# Editing a minibinder against Flexistipes thiamine monophosphate synthase

An aspartate, flanked by hydrophobic side chains, marks the site that this 70-residue minibinder addresses on thiamine monophosphate synthase from Flexistipes. Structures and outcomes alike are computed, with each effect inferred by comparing predicted complexes, and none is measured.

Target sequence: MKKIIFVLDFDTFKDTLFETALYAAKFDVCIWLRIKGRSGRFVFNTAYKIRKLVPQAHLILSERADIAHLCSFESVHLNAGSPPPQEIRMFFPDLTVGYSAHSKDEIRETEADYYTLSPLFYTKKNYPVAPLENTDLTGINKKIYALGGINSSNISKVKDMGFYGAAGISFVQELPRIKKFFNQP

Starting binder: MDYKPYLALFYFAKKKGIKSKLLKEVYKNADDDDEKLLKKLIKFLSEKTGKSEEEAKKIYEEAYEILKKR

The predicted pose of the binder on its target:
């Protein structure tokens, strides 16, 4: 797992999805293909094309471990609505399994290979939900990626809070700065 | 979305010694309807195992019920 996960969100990038994948693959990042509300055929065809476009990238697919396996993705990213990580590992032992957590308790209670914790900073979409930006990760010996409202202006706080890494959608043009910052002592 | 049906099909393929990556071609040429994809996967496994589609469907249903209880 790389220190930075770029979220290649289909609804965000649409007809620029493949161009964006090619750009992100130039950096030492994981690329998380996230597609919501589409058929298995659509997800498969999109994942298949992404794999061929970026053959050496570390690719993560939302939810569909079957398609991740068939398209030779390295990882699958699960959520509370997904089958448990242990079931996924039983069928696909070579997949790295991530989990979308929204609290430290979910991270403690769920056995995955890595986690995203969101929302870390304020976003318009989660206005009534308090951000997690003062969360203390002490005592949690797991790979946790900060997610939600992350950019070049707040990335130093992410590192200082003890996160393993960061994940984001909006920072595609900031990838050089965000990646370089996490690699500095 | 419940994707335990897809896991049951991968269990079926494994039990019959069929490499799961052979299912790739069915996914590649599938319709945009997930029910139709499941039916095409059952038909593919029927052809590969030499079992009738009815027999393949029963094997899939047995695998699905095992997964459902876990």
């Amino acid at each position: 797992m790389k220190k930075i996960i770029f979220v290649l969100d289909f609804d965000t990038f649409k007809d620029t999805l493949f161009e964006t994948a090619l750009y992100a693959a130039k950096f030492d990042v994981c690329i998380w293909l996230r597609i919501k509300g589409r058929s298995g055929r659509f997800v498969f065809n999109t994942a298949y094309k992404i794999r061929k476009l970026v053959p050496q990238a570390h690719l993560i697919l939302s939810e569909r471990a079957d398609i991740a396996h068939l398209c030779s993705f390295e990882s699958v990213h699960l959520n509370a609505g997904s089958p448990p990580p242990q079931e996924i590992r039983m069928f696909f032992p070579d997949l790295t399994v991530g989990y979308s957590a929204h609290s430290k308790d979910e991270i403690r209670e769920t056995e995955a290979d890595y986690y995203t914790l969101s929302p870390l900073f304020y976003t318009k979409k989660n206005y009534p939900v308090a951000p997690l930006e003062n969360t203390d990760l002490t005592g949690i010996n797991k790979k946790i990626y900060a997610l939600g409202g992350i950019n070049s202006s707040n990335i130093s706080k992410v590192k200082d809070m003890g996160f393993y890494g960061a994940a984001g959608i909006s920072f595609v043009q900031e990838l050089p700065r965000i990646k370089k910052f996490f690699n500095q002592p | 979305m419940d994707y335990k049906p897809y896991l049951a099909l991968f269990y079926f393929a494994k039990k019959k010694g069929i490499k799961s990556k052979l299912l790739k071609e069915v996914y590649k040429n599938a319709d945009d309807d997930d029910e139709k994809l499941l039916k095409k996967l059952i038909k593919f496994l029927s052809e590969k195992t030499g079992k009738s589609e009815e027999e393949a469907k029963k094997i899939y249903e047995e695998a699905y019920e095992i997964l459902k209880k876990r």

That aspartate is target Asp66. Phe44, Ile67, Leu70, Phe91 and Phe92 supply the target's nonpolar surface, while Arg41, Arg64 and Glu87 add charge. The binder meets them mainly through its first two helices and the following loop. Each round edits the template, meaning the best design so far, and is judged against it.

## Round 1

Glutamine in place of Asp32 and histidine in place of Asp34 lower predicted binding. In the binder's loop, Asp32 forms a salt bridge with target Arg41 and a hydrogen bond to Ser39. Neutral Gln32 exchanges these for contact with target Gly40, whose backbone hydrogen-bonds to Asp34 in the template. His34, in helix 3, finds no steady partner. Removing acids near a target arginine probably contributes, and both edits are dropped.

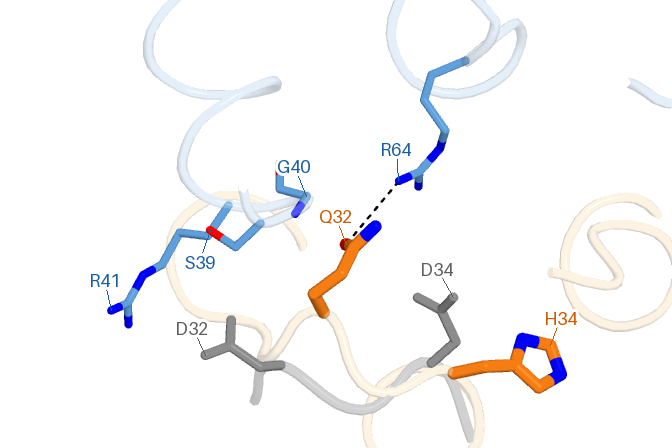
Glutamine in place of Asp32 and histidine in place of Asp34 near target Ser39, Gly40 and Arg41, with old side chains gray, new ones orange and target residues blue. Each close-up shows one of several predicted models, with close polar atoms joined by dashes; the text follows the consensus of the predictions, so the two can differ.

## Round 2

For glutamate in place of Lys4, histidine in place of Tyr27 and glutamate in place of Asp34, the predicted verdict is strongly unfavorable. No reliable pose emerges, so only the template's contacts offer clues. Lys4, in helix 1, pairs with target Glu87, which a glutamate would be expected to repel. Tyr27, in helix 2, lies against target Phe44, Ile67 and Leu70 and hydrogen-bonds to Asp66, a combination that shorter histidine may not reproduce. The template stands.

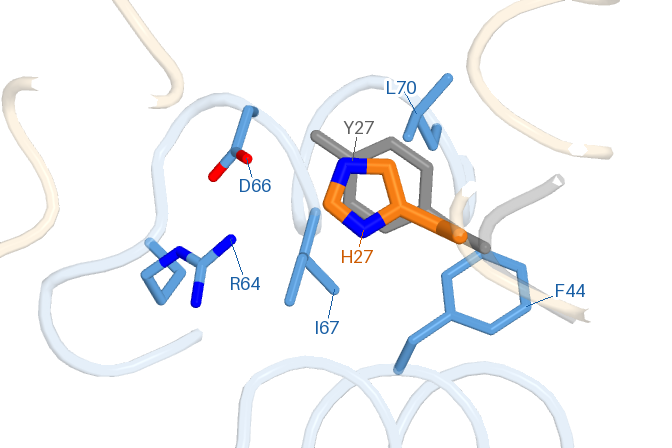
Histidine in place of Tyr27, with target Phe44, Asp66, Ile67 and Leu70.

## Round 3

If leucine is introduced in place of both Tyr27 and Arg70, predicted binding is severely impaired. The binder cannot be placed with confidence. Its Arg70, at the chain's end, only grazes target Glu87, making Tyr27 the likelier cause. Leucine is hydrophobic but lacks the ring and the hydroxyl available to target Asp66. Neither edit is kept.

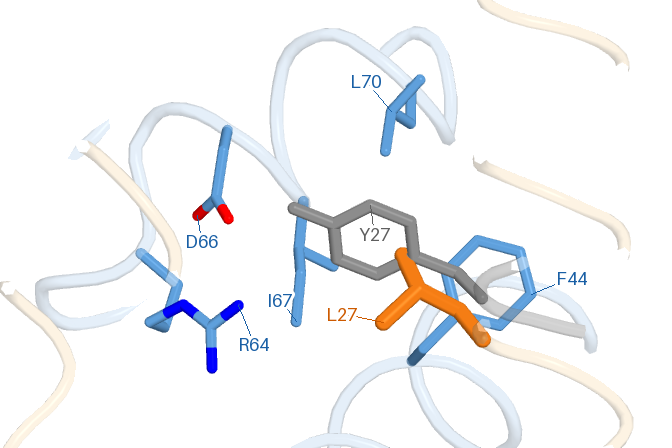
Leucine in place of Tyr27, with target Phe44, Asp66, Ile67 and Leu70.

## Round 4

Phenylalanine in place of Tyr11 and tryptophan in place of Tyr27 produce weaker predicted binding. Phe11, in helix 1, rests on target Phe91 as the tyrosine does. Trp27 retains the hydrophobic contacts and also reaches target Gly40 and Arg41, but loses the hydrogen bond to Asp66. A larger ring apparently preserves the pose without replacing that polar link. The template is unchanged.

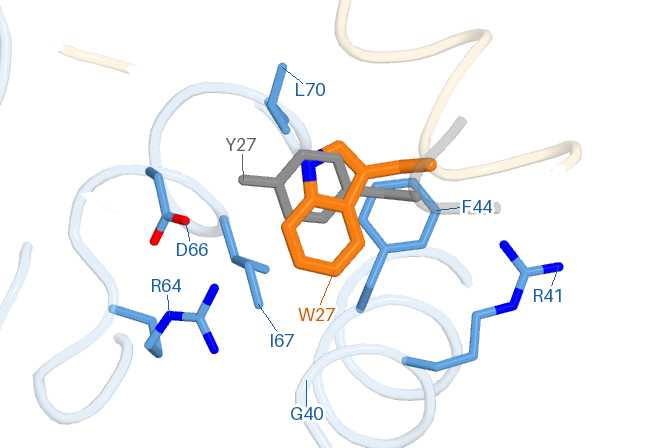
Tryptophan in place of Tyr27, with target Gly40, Arg41, Phe44, Asp66, Ile67 and Leu70.

## Round 5

With asparagine in place of Ser20 and aspartate in place of Tyr27, the binder is predicted to bind far worse. Its pose is uncertain. In the template, Ser20 of helix 2 hydrogen-bonds to target His69. Asp27 would bring negative charge toward target Asp66 and leave the adjacent hydrophobic surface uncovered, a plausible double penalty. Both edits are discarded.

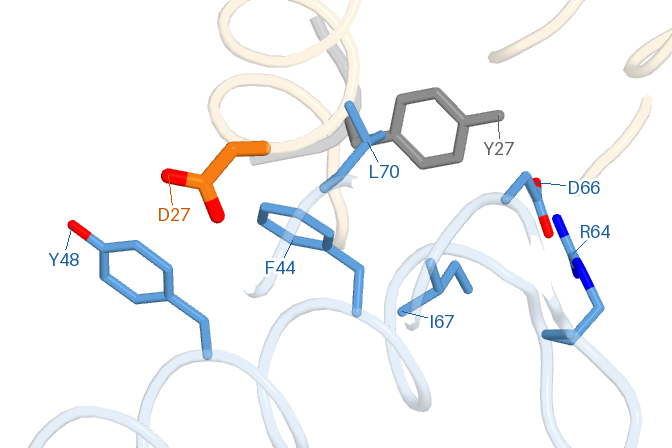
Aspartate in place of Tyr27, laid onto the template's pose near target Phe44, Asp66, Ile67 and Leu70.

## Round 6

The modelled interface with isoleucine in place of Asp31 and glutamate in place of Asp34 is much poorer than the template's. No dependable pose is found. Loop residue Asp31 merely brushes target Arg41, whereas Asp34 bonds to the backbone of target Gly40. Glutamate keeps the charge but may be too long for that geometry, although it is never tested alone. The template stays.

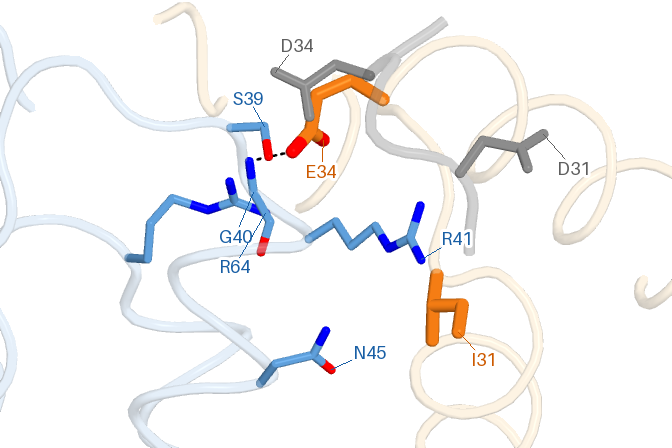
Isoleucine in place of Asp31 and glutamate in place of Asp34, near target Ser39, Gly40 and Arg41.

## Round 7

Aspartate in place of Lys24 and tyrosine in place of Ala30 send predicted binding sharply down. Again the placement is unresolved. Lys24, in helix 2, lies across target Phe44 and Leu70, which a short acid would cover poorly. The backbone of Ala30 hydrogen-bonds to target Arg41, and a bulky ring might disturb this loop. Neither edit survives.

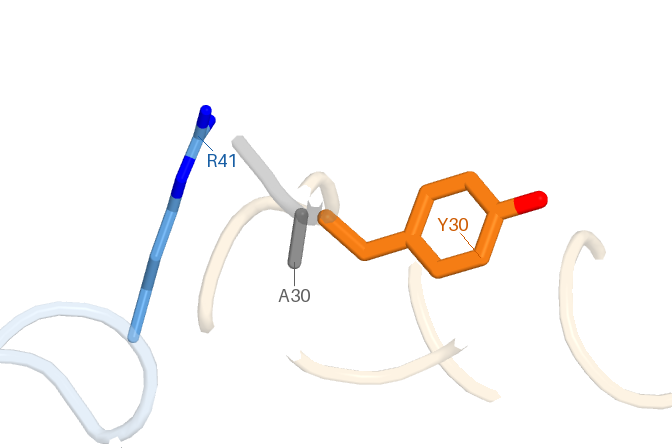
Tyrosine in place of Ala30, beside target Arg41.

## Round 8

For phenylalanine in place of Tyr6 and arginine in place of Lys24, the predicted verdict is favorable. Phe6, in helix 1, keeps the tyrosine's contact with target Arg64. Arg24 still covers target Phe44 and Leu70 and adds a hydrogen bond to the Leu70 backbone. Binder Tyr3 and Lys4 also gain hydrogen bonds, to target Ser82 and Gly81. Arginine's long stem and polar tip seem well suited here, though the credit cannot be divided. Both edits enter the template.

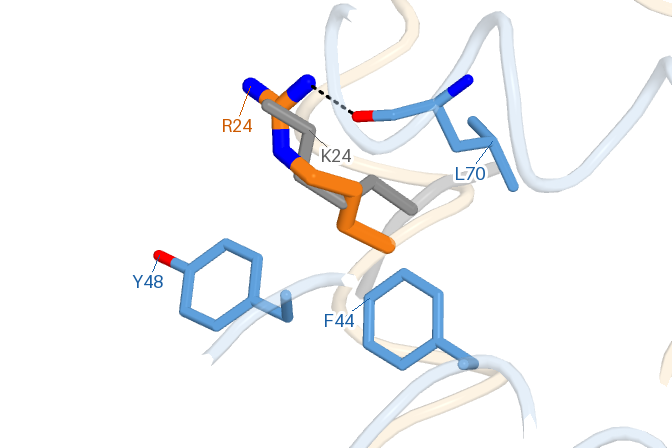
Arginine in place of Lys24, with target Phe44, Tyr48 and Leu70.

## Round 9

If leucine is introduced in place of Phe6 and arginine in place of Leu67, predicted binding is essentially unchanged. Position 6 shifts from target Arg64 to Asp66. Arg67, in binder helix 4, gives up target Pro83, keeps Phe91 and hydrogen-bonds to the Met90 backbone. Meanwhile, the new hydrogen bonds from binder Tyr3 and Lys4 disappear. Gains and losses may cancel, and the template is retained.

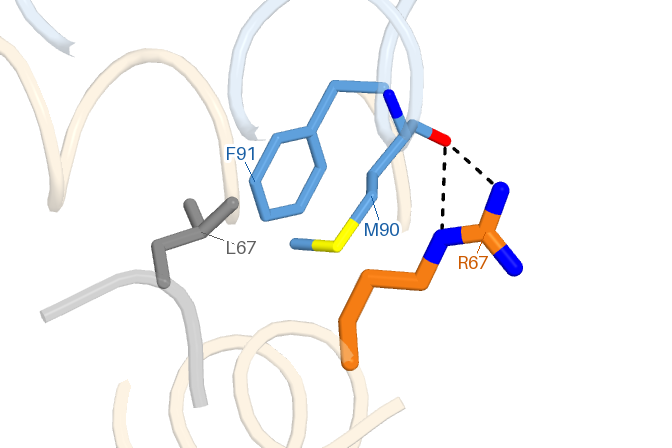
Arginine in place of Leu67, beside target Met90 and Phe91.

## Round 10

Arginine in place of Tyr3 and leucine in place of Lys21 produce tighter predicted binding. Arg3, in helix 1, keeps contact with target Arg64 and Pro83, but loses Glu63 and the Ser82 hydrogen bond, and sits close to Arg64's like charge. Leu21 skims target Leu70, where the lysine has no steady contact. These changes hardly explain the gain. It may arise elsewhere, as binder Lys4 regains its salt bridge with target Glu87 and binder Leu7 reaches target Ile88 and Phe91. Both edits are carried forward.

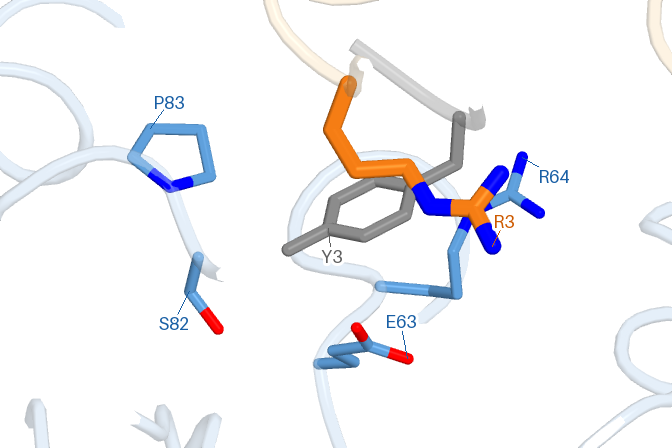
Arginine in place of Tyr3, with target Glu63, Arg64, Ser82 and Pro83.

## Round 11

With glutamate in place of Arg3 and lysine in place of Arg24, the binder is expected to bind far worse. Lys24 preserves the arginine's contacts, including the backbone hydrogen bond, so these do not explain the decline. Glu3 touches only target Pro83, and binder Lys4 loses its salt bridge with target Glu87. An acid at position 3 may unsettle this end of the interface. The edits are dropped.

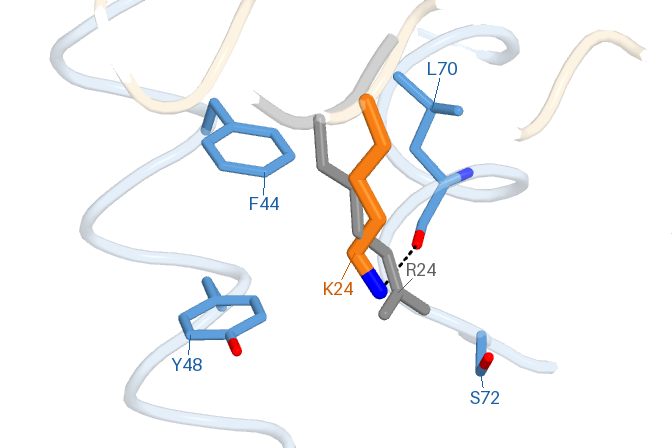
Lysine in place of Arg24, with target Phe44, Tyr48, Leu70 and Ser72.

## Round 12

The modelled interface with glutamate in place of Arg3, tryptophan in place of Phe10 and aspartate in place of Leu67 is much worse than the template's. Trp10, in helix 1, meets the same target residues as Phe10: Asp66, His69, Leu70 and Phe92. Glu3 approaches the like charge of target Glu63, Asp67 abandons target Phe91, and the Lys4 salt bridge is again lost. The acids are the likelier culprits, and the template stands.

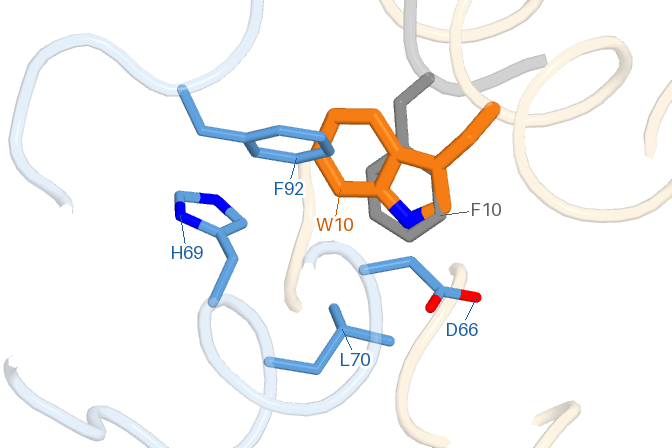
Tryptophan in place of Phe10, with target Asp66, His69, Leu70 and Phe92.

## Round 13

Lysine in place of Arg3 and glycine in place of Leu7 reduce predicted binding. Lys3 holds no steady contact, so positive charge alone appears insufficient. Leu7 nestles among target Pro83, Ile88, Phe91 and Phe92, whereas glycine only grazes the phenylalanines and may also loosen helix 1. Neither edit is adopted.

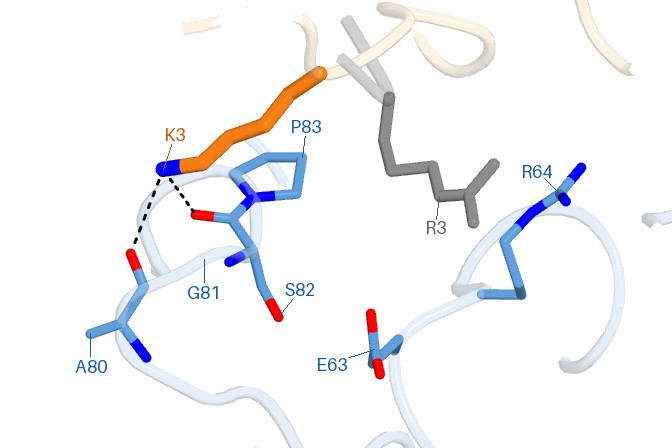
Lysine in place of Arg3, with target Glu63, Arg64, Ser82 and Pro83.

## Round 14

For valine in place of Leu7, histidine in place of Lys28 and glutamate in place of Asp32, the predicted verdict is strongly unfavorable. Without a trustworthy pose, the cause is open. Valine may fall short of target Phe91 and Phe92, histidine may crowd target Phe44 where Lys28 of helix 2 rests, and glutamate may misalign the links to target Ser39 and Arg41. The template remains.

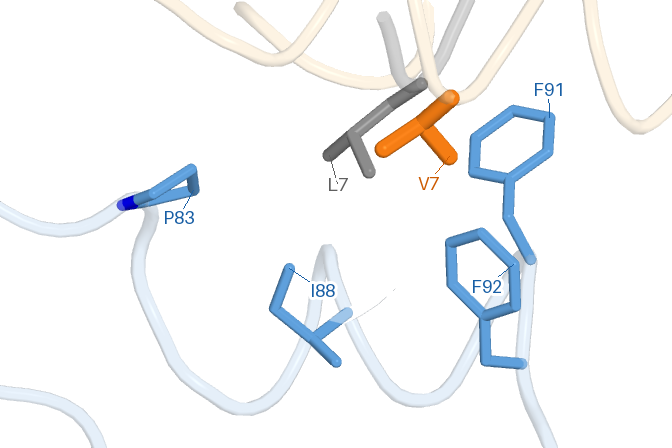
Valine in place of Leu7, with target Pro83, Ile88, Phe91 and Phe92.

## Round 15

If leucine is introduced in place of Arg3, with alanine in place of both Tyr11 and Lys28, predicted binding improves. Leu3 lies against target Asp66 and Pro83, removing the like charge near Arg64. Ala11 still touches target Phe91, and Ala28 keeps both the contact with target Phe44 and the backbone hydrogen bond to Asn45. Relief of repulsion may outweigh binder Leu7's lost contacts with target Pro83 and Ile88, though no edit is isolated. All three are kept.

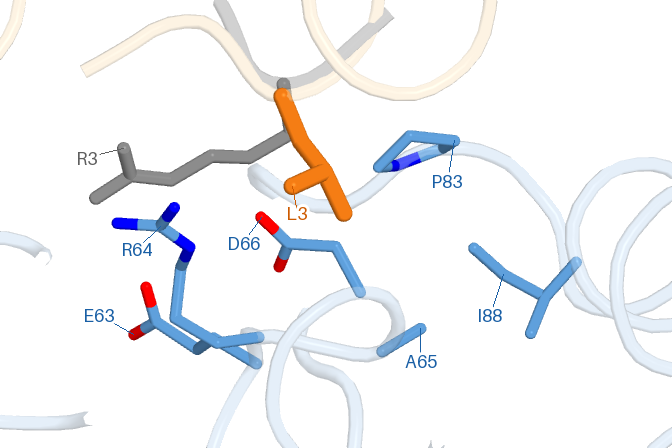
Leucine in place of Arg3, with target Glu63, Arg64, Asp66 and Pro83.

## The final design

The round 15 design is the best overall, with a confidently modelled interface and far better predicted binding than the start. It carries Leu3, Phe6, Ala11, Leu21, Arg24 and Ala28.

Final binder: MDLKPFLALFAFAKKKGIKSLLLREVYANADDDDEKLLKKLIKFLSEKTGKSEEEAKKIYEEAYEILKKR

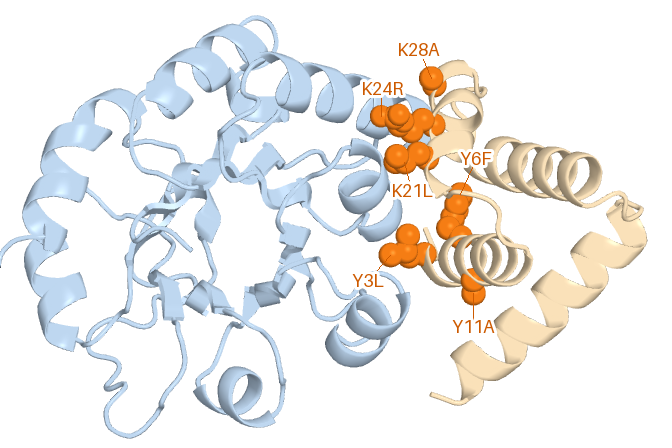
The final complex, with the target pale blue, the binder pale orange and side chains that differ from the start as orange spheres.

## What the target wants

Because every round combines edits, these preferences are inferences. The predictions favor tyrosine at binder position 27, covering target Phe44, Ile67 and Leu70 while hydrogen-bonding to Asp66. Beside it, they favor long-chained Arg24 over the target's nonpolar surface. Binder Leu7, Phe10 and Leu67 supply hydrophobic cover for target Phe91 and Phe92, while alanine suffices at positions 11 and 28.

Around this core, the favored designs keep Lys4 facing target Glu87, Ser20 facing His69, and the short acids Asp32 and Asp34 by target Ser39, Gly40, Arg41 and Arg64. Uncharged leucine appears to suit position 3. The predictions argue against replacing Tyr27, shrinking Leu7, adding bulk at Ala30, lengthening or neutralizing Asp32 and Asp34, and placing acids at binder positions 3, 4, 24 or 67.